The target is phytoene synthase from Rhodobacterales.

Target sequence: MAEDSTAAQSEPDKTQPPVSALRYETPFELYKAMPHVARVTQHRPRETEDCLAYLMRLRASTTPEEAVTFTAYAALPKMAIWWGYECLRLAGDDMTAADRHLMELVATWTTYSDTENRYRAMQAALYAPVSSPATHLALAVGWSGGGIAPNDPQPVPSHRAPRAINSAVLSCLANTDLQGRSVRLARFIDTAASLFRVY

Starting minibinder sequence: MERVDDALLDLTFDKEDVIGFLFFLLWLLSKSSGEEAIENFKKGKKRLSKAFEEVEEEFDKIIEEVEDGEELIEKFEEFVEEFKS

Folding the sequences together gives this model.
Amino acid sequence: MAEDSTAAQSEPDKTQPPVSALRYETPFELYKAMPHVARVTQHRPRETEDCLAYLMRLRASTTPEEAVTFTAYAALPKMAIWWGYECLRLAGDDMTAADRHLMELVATWTTYSDTENRYRAMQAALYAPVSSPATHLALAVGWSGGGIAPNDPQPVPSHRAPRAINSAVLSCLANTDLQGRSVRLARFIDTAASLFRVY
Amino acid sequence: MERVDDALLDLTFDKEDVIGFLFFLLWLLSKSSGEEAIENFKKGKKRLSKAFEEVEEEFDKIIEEVEDGEELIEKFEEFVEEFKS
């Protein structure tokens, strides 16, 4: 059986990215399964629309920042957090020593996603003196596993991490003027598109 | 991009979020010793009080009542179990 990896990059209706990148096969399924995303957005996916197509339609919409919200909920937690990390890096805002430490913990967890690294990120977020985009990403890490702590085995609800990722990335848009917001949003959407095209 | 300014609001926590953080803080304190546990408890109070005002009152009560970290952890554990109900 021949593998034709180049064909996956040229067709708009091509097979969606590997399942490991997406929570659900289609945005329509996402919005049904996670009504939390519907509560904070105006636009709705069409029943058969794939993630890349919906992302581009949101980009062209009257509220293109919904592409950020959609991405945070649509990608599997590890990929969504990696995307948020890249967005904060692309924004290029100055970071305090505390923010840089939080970002290091987030990056470590995306590389080595064990329980200990998850708890370290959550602890740093809990004790952070100031709430920042980096703090929100570290919270998302803490919320992206089984239970929040060894003494509470109940799983963290799946909408908690996307909410924190969305807050972190949207804050980066708010941290600059309107022209800068358009430039940052375009970069964030381009990174999300690359994520959704993963082979 | 008016919706972006609305999204600048701090991440809010509902009761289930708070319960989870209380268990996580309890676990962290159980690994702390003596005065470190009391300091960490106060840091946790600062973060969690913004999310749930009724938690602040219980944190303050515990801080005023306890004399050391072991007593703190015991009192806090009792509170967390009661709050979870």
């Amino acid at each position: 059986m021949a593998e034709d990896s180049t064909a996956a990059q040229s067709e708009p209706d091509k097979t969606q990215p590997p399942v490991s990148a997406l929570r659900y096969e289609t945005p329509f399924e996402l919005y049904k399964a996670m009504p939390h995303v519907a509560r904070v957005t105006q636009h709705r996916p069409r029943e058969t629309e794939d993630c890349l197509a919906y992302l581009m339609r949101l980009r062209a919409s009257t509220t293109p920042e919904e592409a950020v919200t959609f991405t945070a909920y649509a990608a599997l937690p590890k990929m969504a957090i990696w995307w948020g990390y890249e967005c904060l890096r692309l924004a290029g805002d100055d970071m305090t020593a505390a923010d840089r430490h939080l970002m290091e913990l987030v990056a470590t967890w995306t590389t080595y996603s064990d329980t200990e690294n998850r708890y370290r990120a959550m602890q740093a977020a809990l004790y952070a003196p100031v709430s920042s985009p980096a703090t929100h990403l570290a919270l998302a890490v803490g919320w992206s596993g089984g239970g929040i702590a060894p003494n509470d085995p109940q799983p963290v609800p799946s909408h908690r991490a996307p909410r924190a990722i969305n807050s972190a990335v949207l804050s980066c848009l708010a941290n600059t003027d309107l022209q800068g917001r358009s430039v940052r949003l375009a970069r964030f959407i381009d990174t999300a598109a690359s994520l959704f095209r993963v082979y | 991009m008016e919706r972006v300014d609305d999204a600048l609001l701090d991440l809010t926590f509902d009761k289930e979020d708070v319960i989870g953080f209380l268990f996580f803080l309890l676990w962290l304190l159980s690994k702390s010793s003596g005065e470190e546990a009391i300091e960490n408890f106060k840091k946790g109070k600062k973060r969690l009080s913004k999310a749930f005002e009724e938690v602040e009152e219980e944190f303050d009560k515990i801080i005023e009542e306890v004399e050391d970290g072991e007593e703190l952890i015991e009192k806090f554990e009792e509170f967390v179990e009661e709050f979870k109900s």

All structures and binding effects described here are computed predictions rather than measurements.

The variant with L9I and L28R is likely to bind better than the starting design and becomes the working design. In the binder's N-terminal loop, Leu9 only grazes target Ser167, whereas Ile9 makes a backbone hydrogen bond to it and rests against Leu170 and Ser171. In binder helix 1, Arg28 trades leucine's packing against target Gln123 and Tyr127 for a hydrogen bond to Gln123. Either replacement could supply the gain.

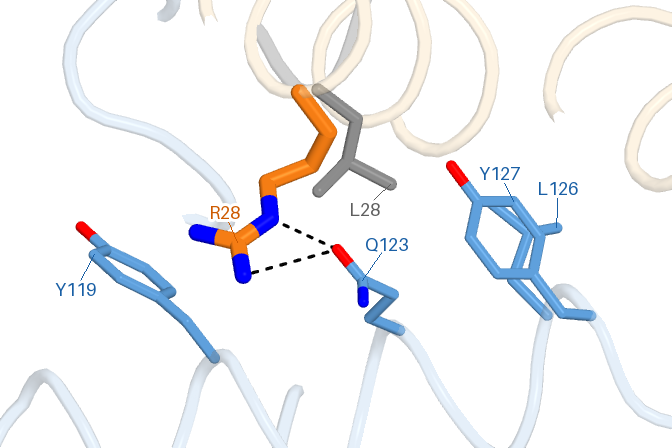
L28R near target Tyr119, Gln123, Leu126 and Tyr127, with the old side chain gray, the new one orange and target residues blue. Throughout, dashed lines are the polar contacts of just the one model drawn; a bond that most other predictions lack is treated as absent in the text.

For I9K with N40K, the predicted binding verdict is strongly unfavorable. Lys9 loses the hold that isoleucine had on the target, and Lys40 in helix 2 only brushes target Tyr127, against which asparagine had packed. A charged side chain plausibly suits the nonpolar surface of target Leu170 poorly.

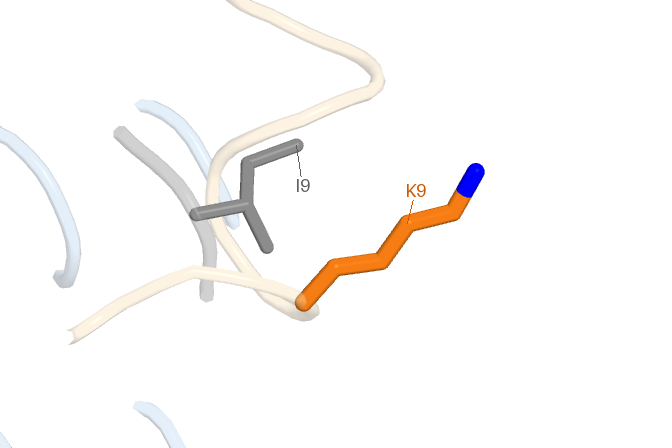
I9K, with the old binder laid onto the new pose and no target residue close enough to draw.

Together, L8I, D17K and F24I are predicted to destabilize the complex greatly. The variant cannot be placed reliably, so its contacts are unknown. In helix 1, lysine reverses the charge that paired with target Arg160 and Arg163, and isoleucine removes a deeply engaged ring. Repulsion and poorer packing are both possible causes.

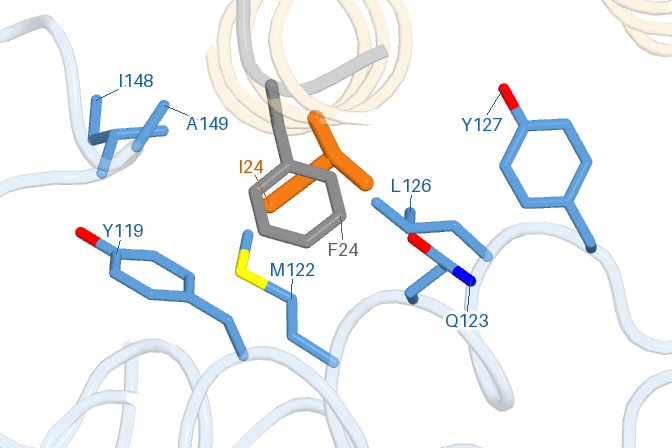
F24I with target Tyr119, Met122, Gln123, Leu126, Ile148 and Ala149.

With F13Y, F24I and L25M, binding is likely far worse than in the working design. Loop residue Tyr13 keeps target Trp143 but loses Leu139. Ile24 reaches target Pro150 but leaves Ile148 and Ala149, while Met25 only skims Leu126 and Tyr127. Looser hydrophobic packing probably contributes, though no replacement is isolated.

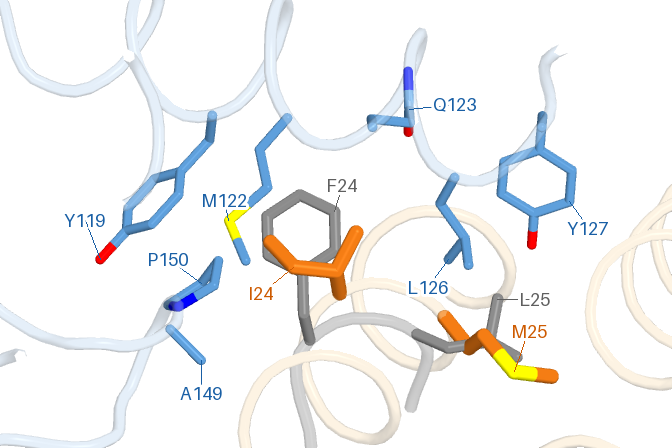
F24I and L25M near target Tyr119, Met122, Leu126, Tyr127 and Pro150.

For S32E, the predicted verdict is favorable, and the replacement is carried forward. Ser32, in the loop after helix 1, has no lasting target contact, while the longer glutamate just reaches target Gln123 and Tyr127. Binder Arg47 also meets target Ser131. These modest changes explain the gain only in part.

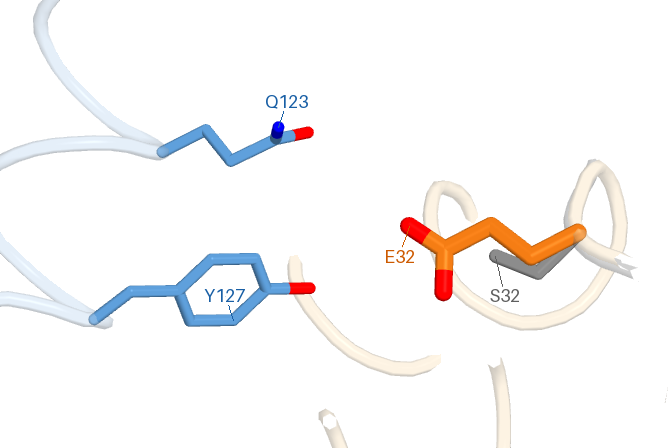
S32E beside target Gln123 and Tyr127.

The combination of A7P, D17E and G44A is predicted to stabilize the complex, and all three are retained. Glu17 preserves the salt bridges to target Arg160 and Arg163, and its extra methylene may be what lets it touch Trp143. Ala44 in helix 2 grazes target Leu126, while position 7 has no stable contact before or after. The backbone of binder Thr12 gains a hydrogen bond to target Arg163. Credit cannot be apportioned.

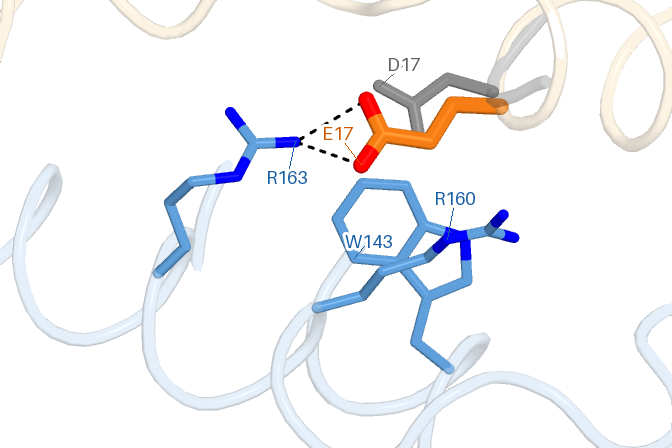
D17E with target Trp143, Arg160 and Arg163.

The variant with L11I, E17M and K43F likely binds much less well than the working design. Ile11 in the loop keeps leucine's target partners, His136, Arg163, Ala164 and Ser167, and Phe43 in helix 2 still meets target Tyr127. Neutral Met17, however, cannot form the arginine salt bridges, a plausible cause of the loss. The binder also moves, and its Ile9 loses the hydrogen bond to target Ser167.

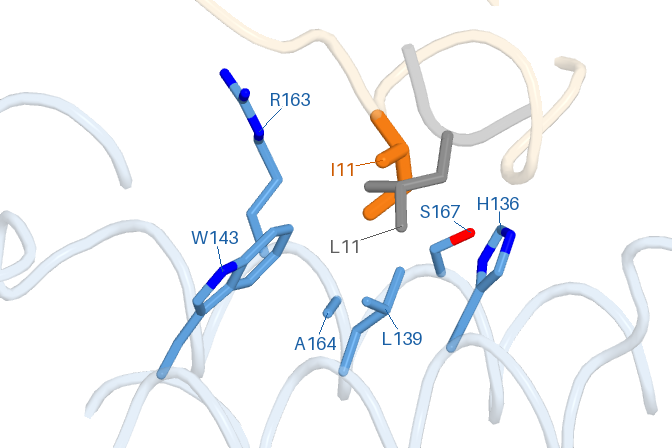
L11I among target His136, Leu139, Trp143, Arg163, Ala164 and Ser167.

For F23K, W27F and E32S, the predicted verdict is about neutral, and the working design stands. In helix 1, Lys23 keeps the backbone hydrogen bond to target Asn151, which needs no particular side chain. Phe27 preserves aromatic packing against target Tyr119 and Pro150 and adds Ala149. Ser32 gives up a hydrogen bond that Glu32 has by now formed with target Tyr127, so the other replacements may be compensating.

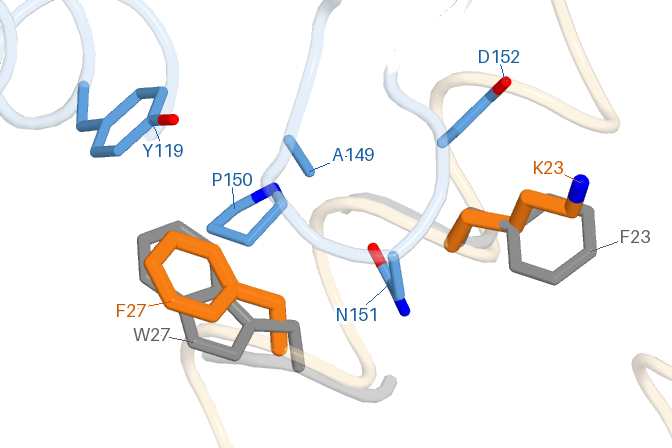
W27F and F23K near target Tyr119, Ala149, Pro150, Asn151 and Asp152.

F21L with K50E is expected to stabilize the complex, and both enter the working design. The smaller Leu21 in helix 1 keeps target Met122 and Trp143 but releases Leu126, Leu139 and Ile148. In helix 2, Glu50 hydrogen-bonds to target Ser131, where lysine had no steady partner, and nearby binder Arg47 gains hydrogen bonds to the backbone of target Ala128 and Pro129. This polar network may outweigh the lost packing.

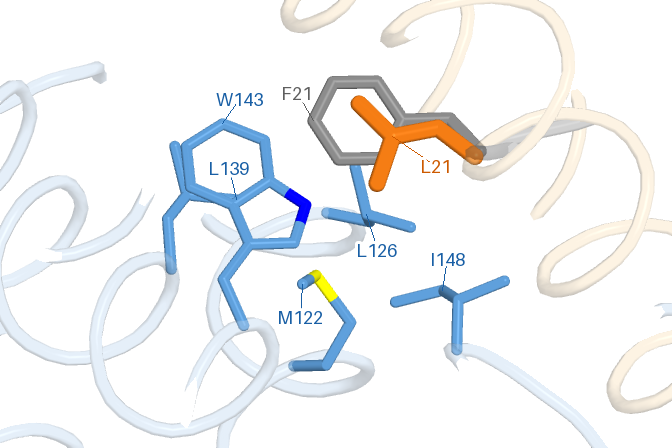
F21L with target Met122, Leu126, Leu139, Trp143 and Ile148.

With R3L, binding is likely about equal to that of the working design, and the replacement is not kept. Neither side chain engages the target consistently from this end of the N-terminal loop, which may explain the indifference to charge.

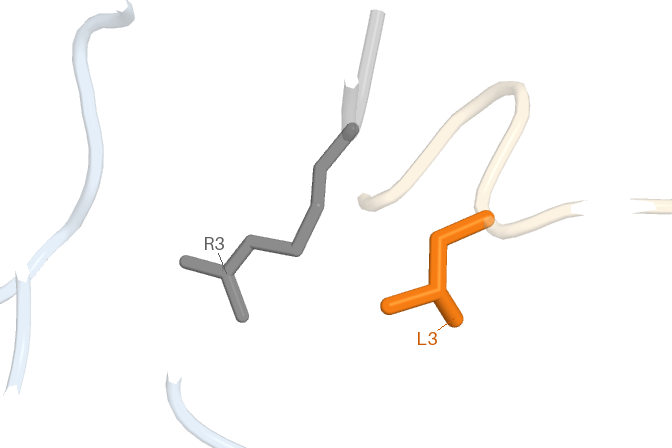
R3L, with the old binder laid onto the new pose and no target residue near enough to show.

For L25S with R28K, the predicted verdict is strongly unfavorable. Small, polar Ser25 loses leucine's contact with target Tyr127. Lys28 still hydrogen-bonds to target Gln123 but lacks the salt bridge that Arg28 now makes with Glu116, perhaps because lysine bridges separate partners less readily. The binder repositions, and its Glu17 no longer pairs with target Arg160.

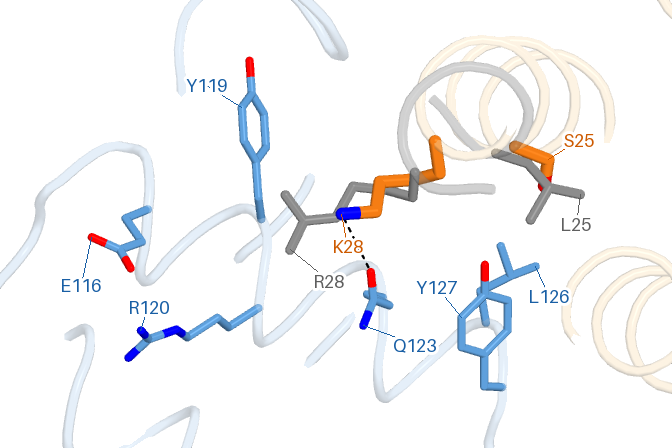
R28K and L25S near target Glu116, Tyr119, Gln123, Leu126 and Tyr127.

A44P is predicted to destabilize the complex severely. Alanine lightly touches target Leu126, whereas proline lies against Tyr127, and binder Glu32 and Asn40 both lose that tyrosine. Proline lacks the amide hydrogen needed within a helix, so it may distort helix 2 and displace these residues.

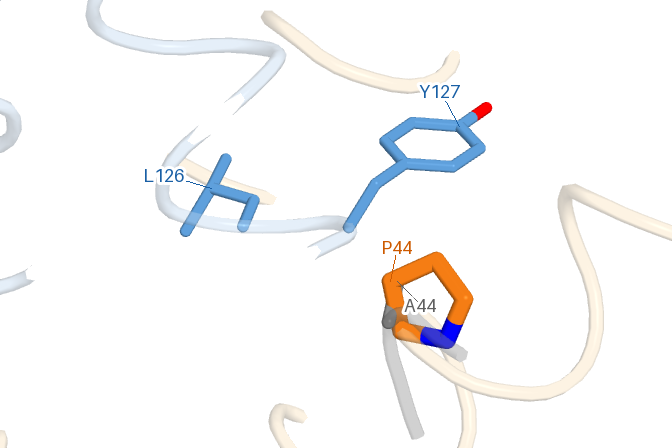
A44P beside target Leu126 and Tyr127.

The variant with F13R and E17W likely binds far worse than the working design. Arg13 abandons the hydrophobic patch of target Leu139 and Trp143. Trp17 spreads across target Trp143, Ile148, Val156, Pro157 and Arg160 but forfeits the salt bridges, and the binder settles differently. Broader packing apparently does not make up for the combined losses.

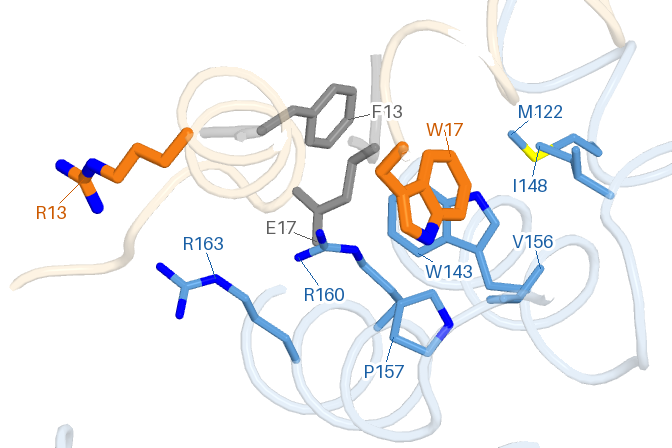
E17W and F13R near target Trp143, Ile148, Val156, Pro157, Arg160 and Arg163.

For E17R with R28Y, the predicted verdict is again strongly unfavorable. No dependable binding geometry emerges. Arg17 would bring a positive charge up to target Arg160 and Arg163, and Tyr28 cannot form a salt bridge with target Glu116, so both charge pairings along helix 1 are presumably lost.

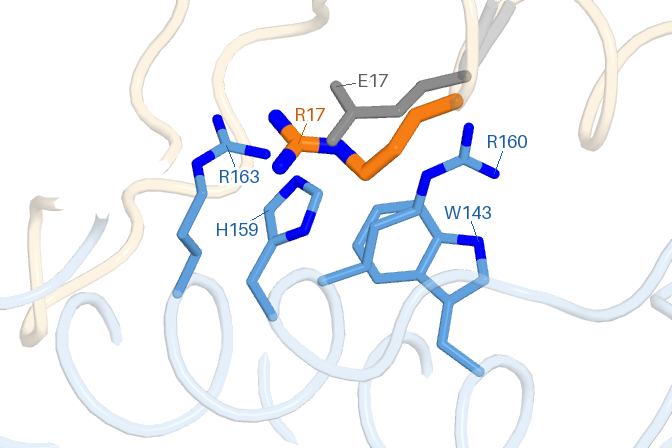
E17R with target Trp143, His159, Arg160 and Arg163, the variant laid onto the earlier design's pose.

F13M, L25F and E32R together are expected to destabilize the complex greatly. The placement is too uncertain to assign contacts or a cause. The replacements remove the ring facing target Leu139 and Trp143 and enlarge two binder side chains that met target Tyr127, one with a charge reversal.

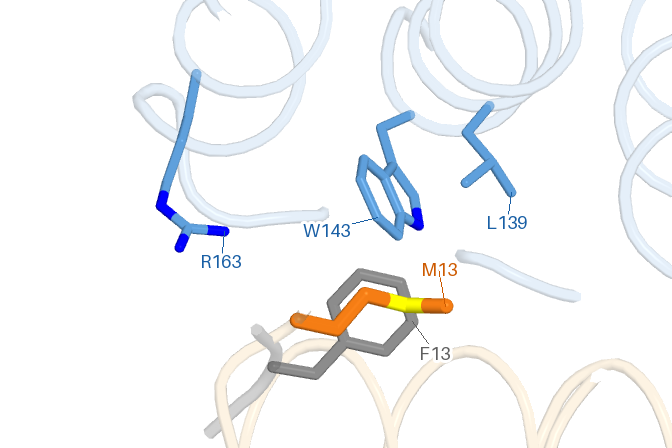
F13M near target Leu139, Trp143 and Arg163.

With F23A and N40Y, binding is likely worse than in the working design. Ala23 retains the backbone hydrogen bond to target Asn151 but no longer packs against it. Tyr40, like asparagine, touches target Tyr127, yet the binder moves and its Glu32 loses that residue. Crowding by the larger ring is one possible reason.

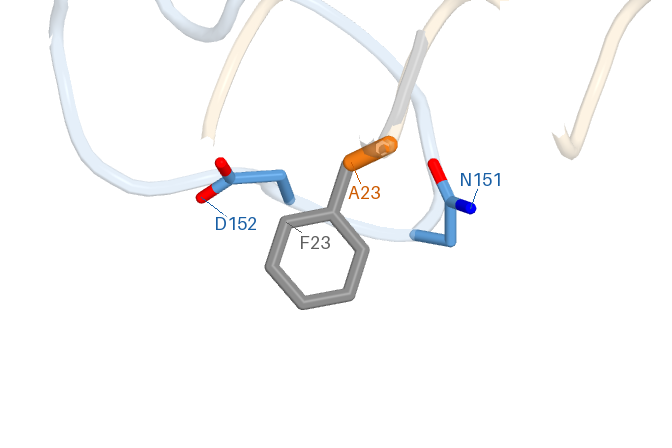
F23A beside target Asn151 and Asp152.

For G20M, the predicted verdict is unfavorable. Glycine in helix 1 sits just within reach of target Ile148 and Asp152, whereas methionine presses against Trp143 and Ile148. The added bulk seems to push the binder aside, costing the contacts of its Thr12 with target Arg163, Phe13 with Trp143, and Glu32 with Tyr127.

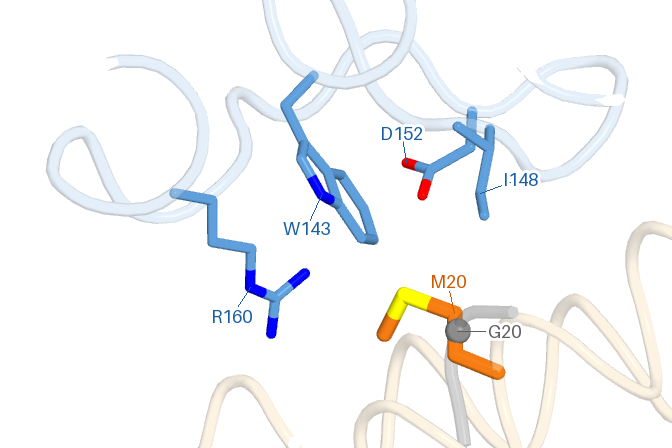
G20M with target Trp143, Ile148, Asp152 and Arg160.

The best design overall carries A7P, L9I, D17E, F21L, L28R, S32E, G44A and K50E. It is predicted to bind far better than the starting design, with a confidently modelled interface.

Final sequence: MERVDDPLIDLTFDKEEVIGLLFFLLWRLSKESGEEAIENFKKAKKRLSEAFEEVEEEFDKIIEEVEDGEELIEKFEEFVEEFKS

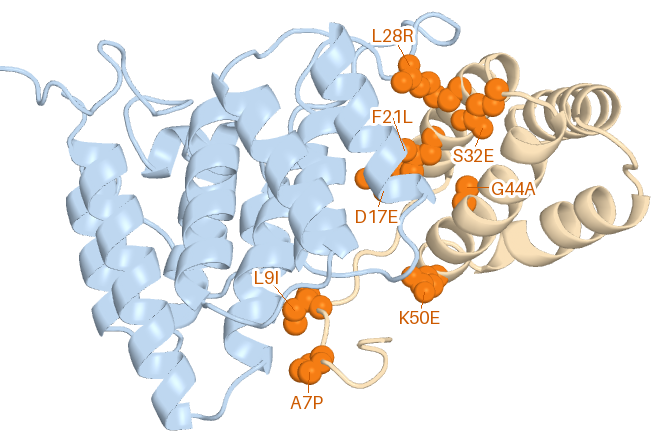
The whole final complex, with the target pale blue, the binder pale orange and side chains that differ from the start as orange spheres.

For this target, the predictions favor a hydrophobic binder face with matched charges at its edges, although most positions changed only in combination. In the binder's loop, they favor aliphatic residues at 9 and 11 against the target helix bearing Ser167, and phenylalanine at 13 against target Leu139 and Trp143. In helix 1, they favor Phe24 among target Tyr119, Met122, Leu126 and Ile148, leucines at 21 and 25, and an aromatic ring at 27. Binder position 17 suits an acid facing target Arg160 and Arg163, and position 28 an arginine reaching target Glu116 and Gln123. Binder Glu32, Arg47 and Glu50 add hydrogen bonds from target Tyr127 to Ser131. The predictions argue against losing the acid at binder position 17, placing positive charge at 9 or 13, adding bulk at 20, or putting proline at 44.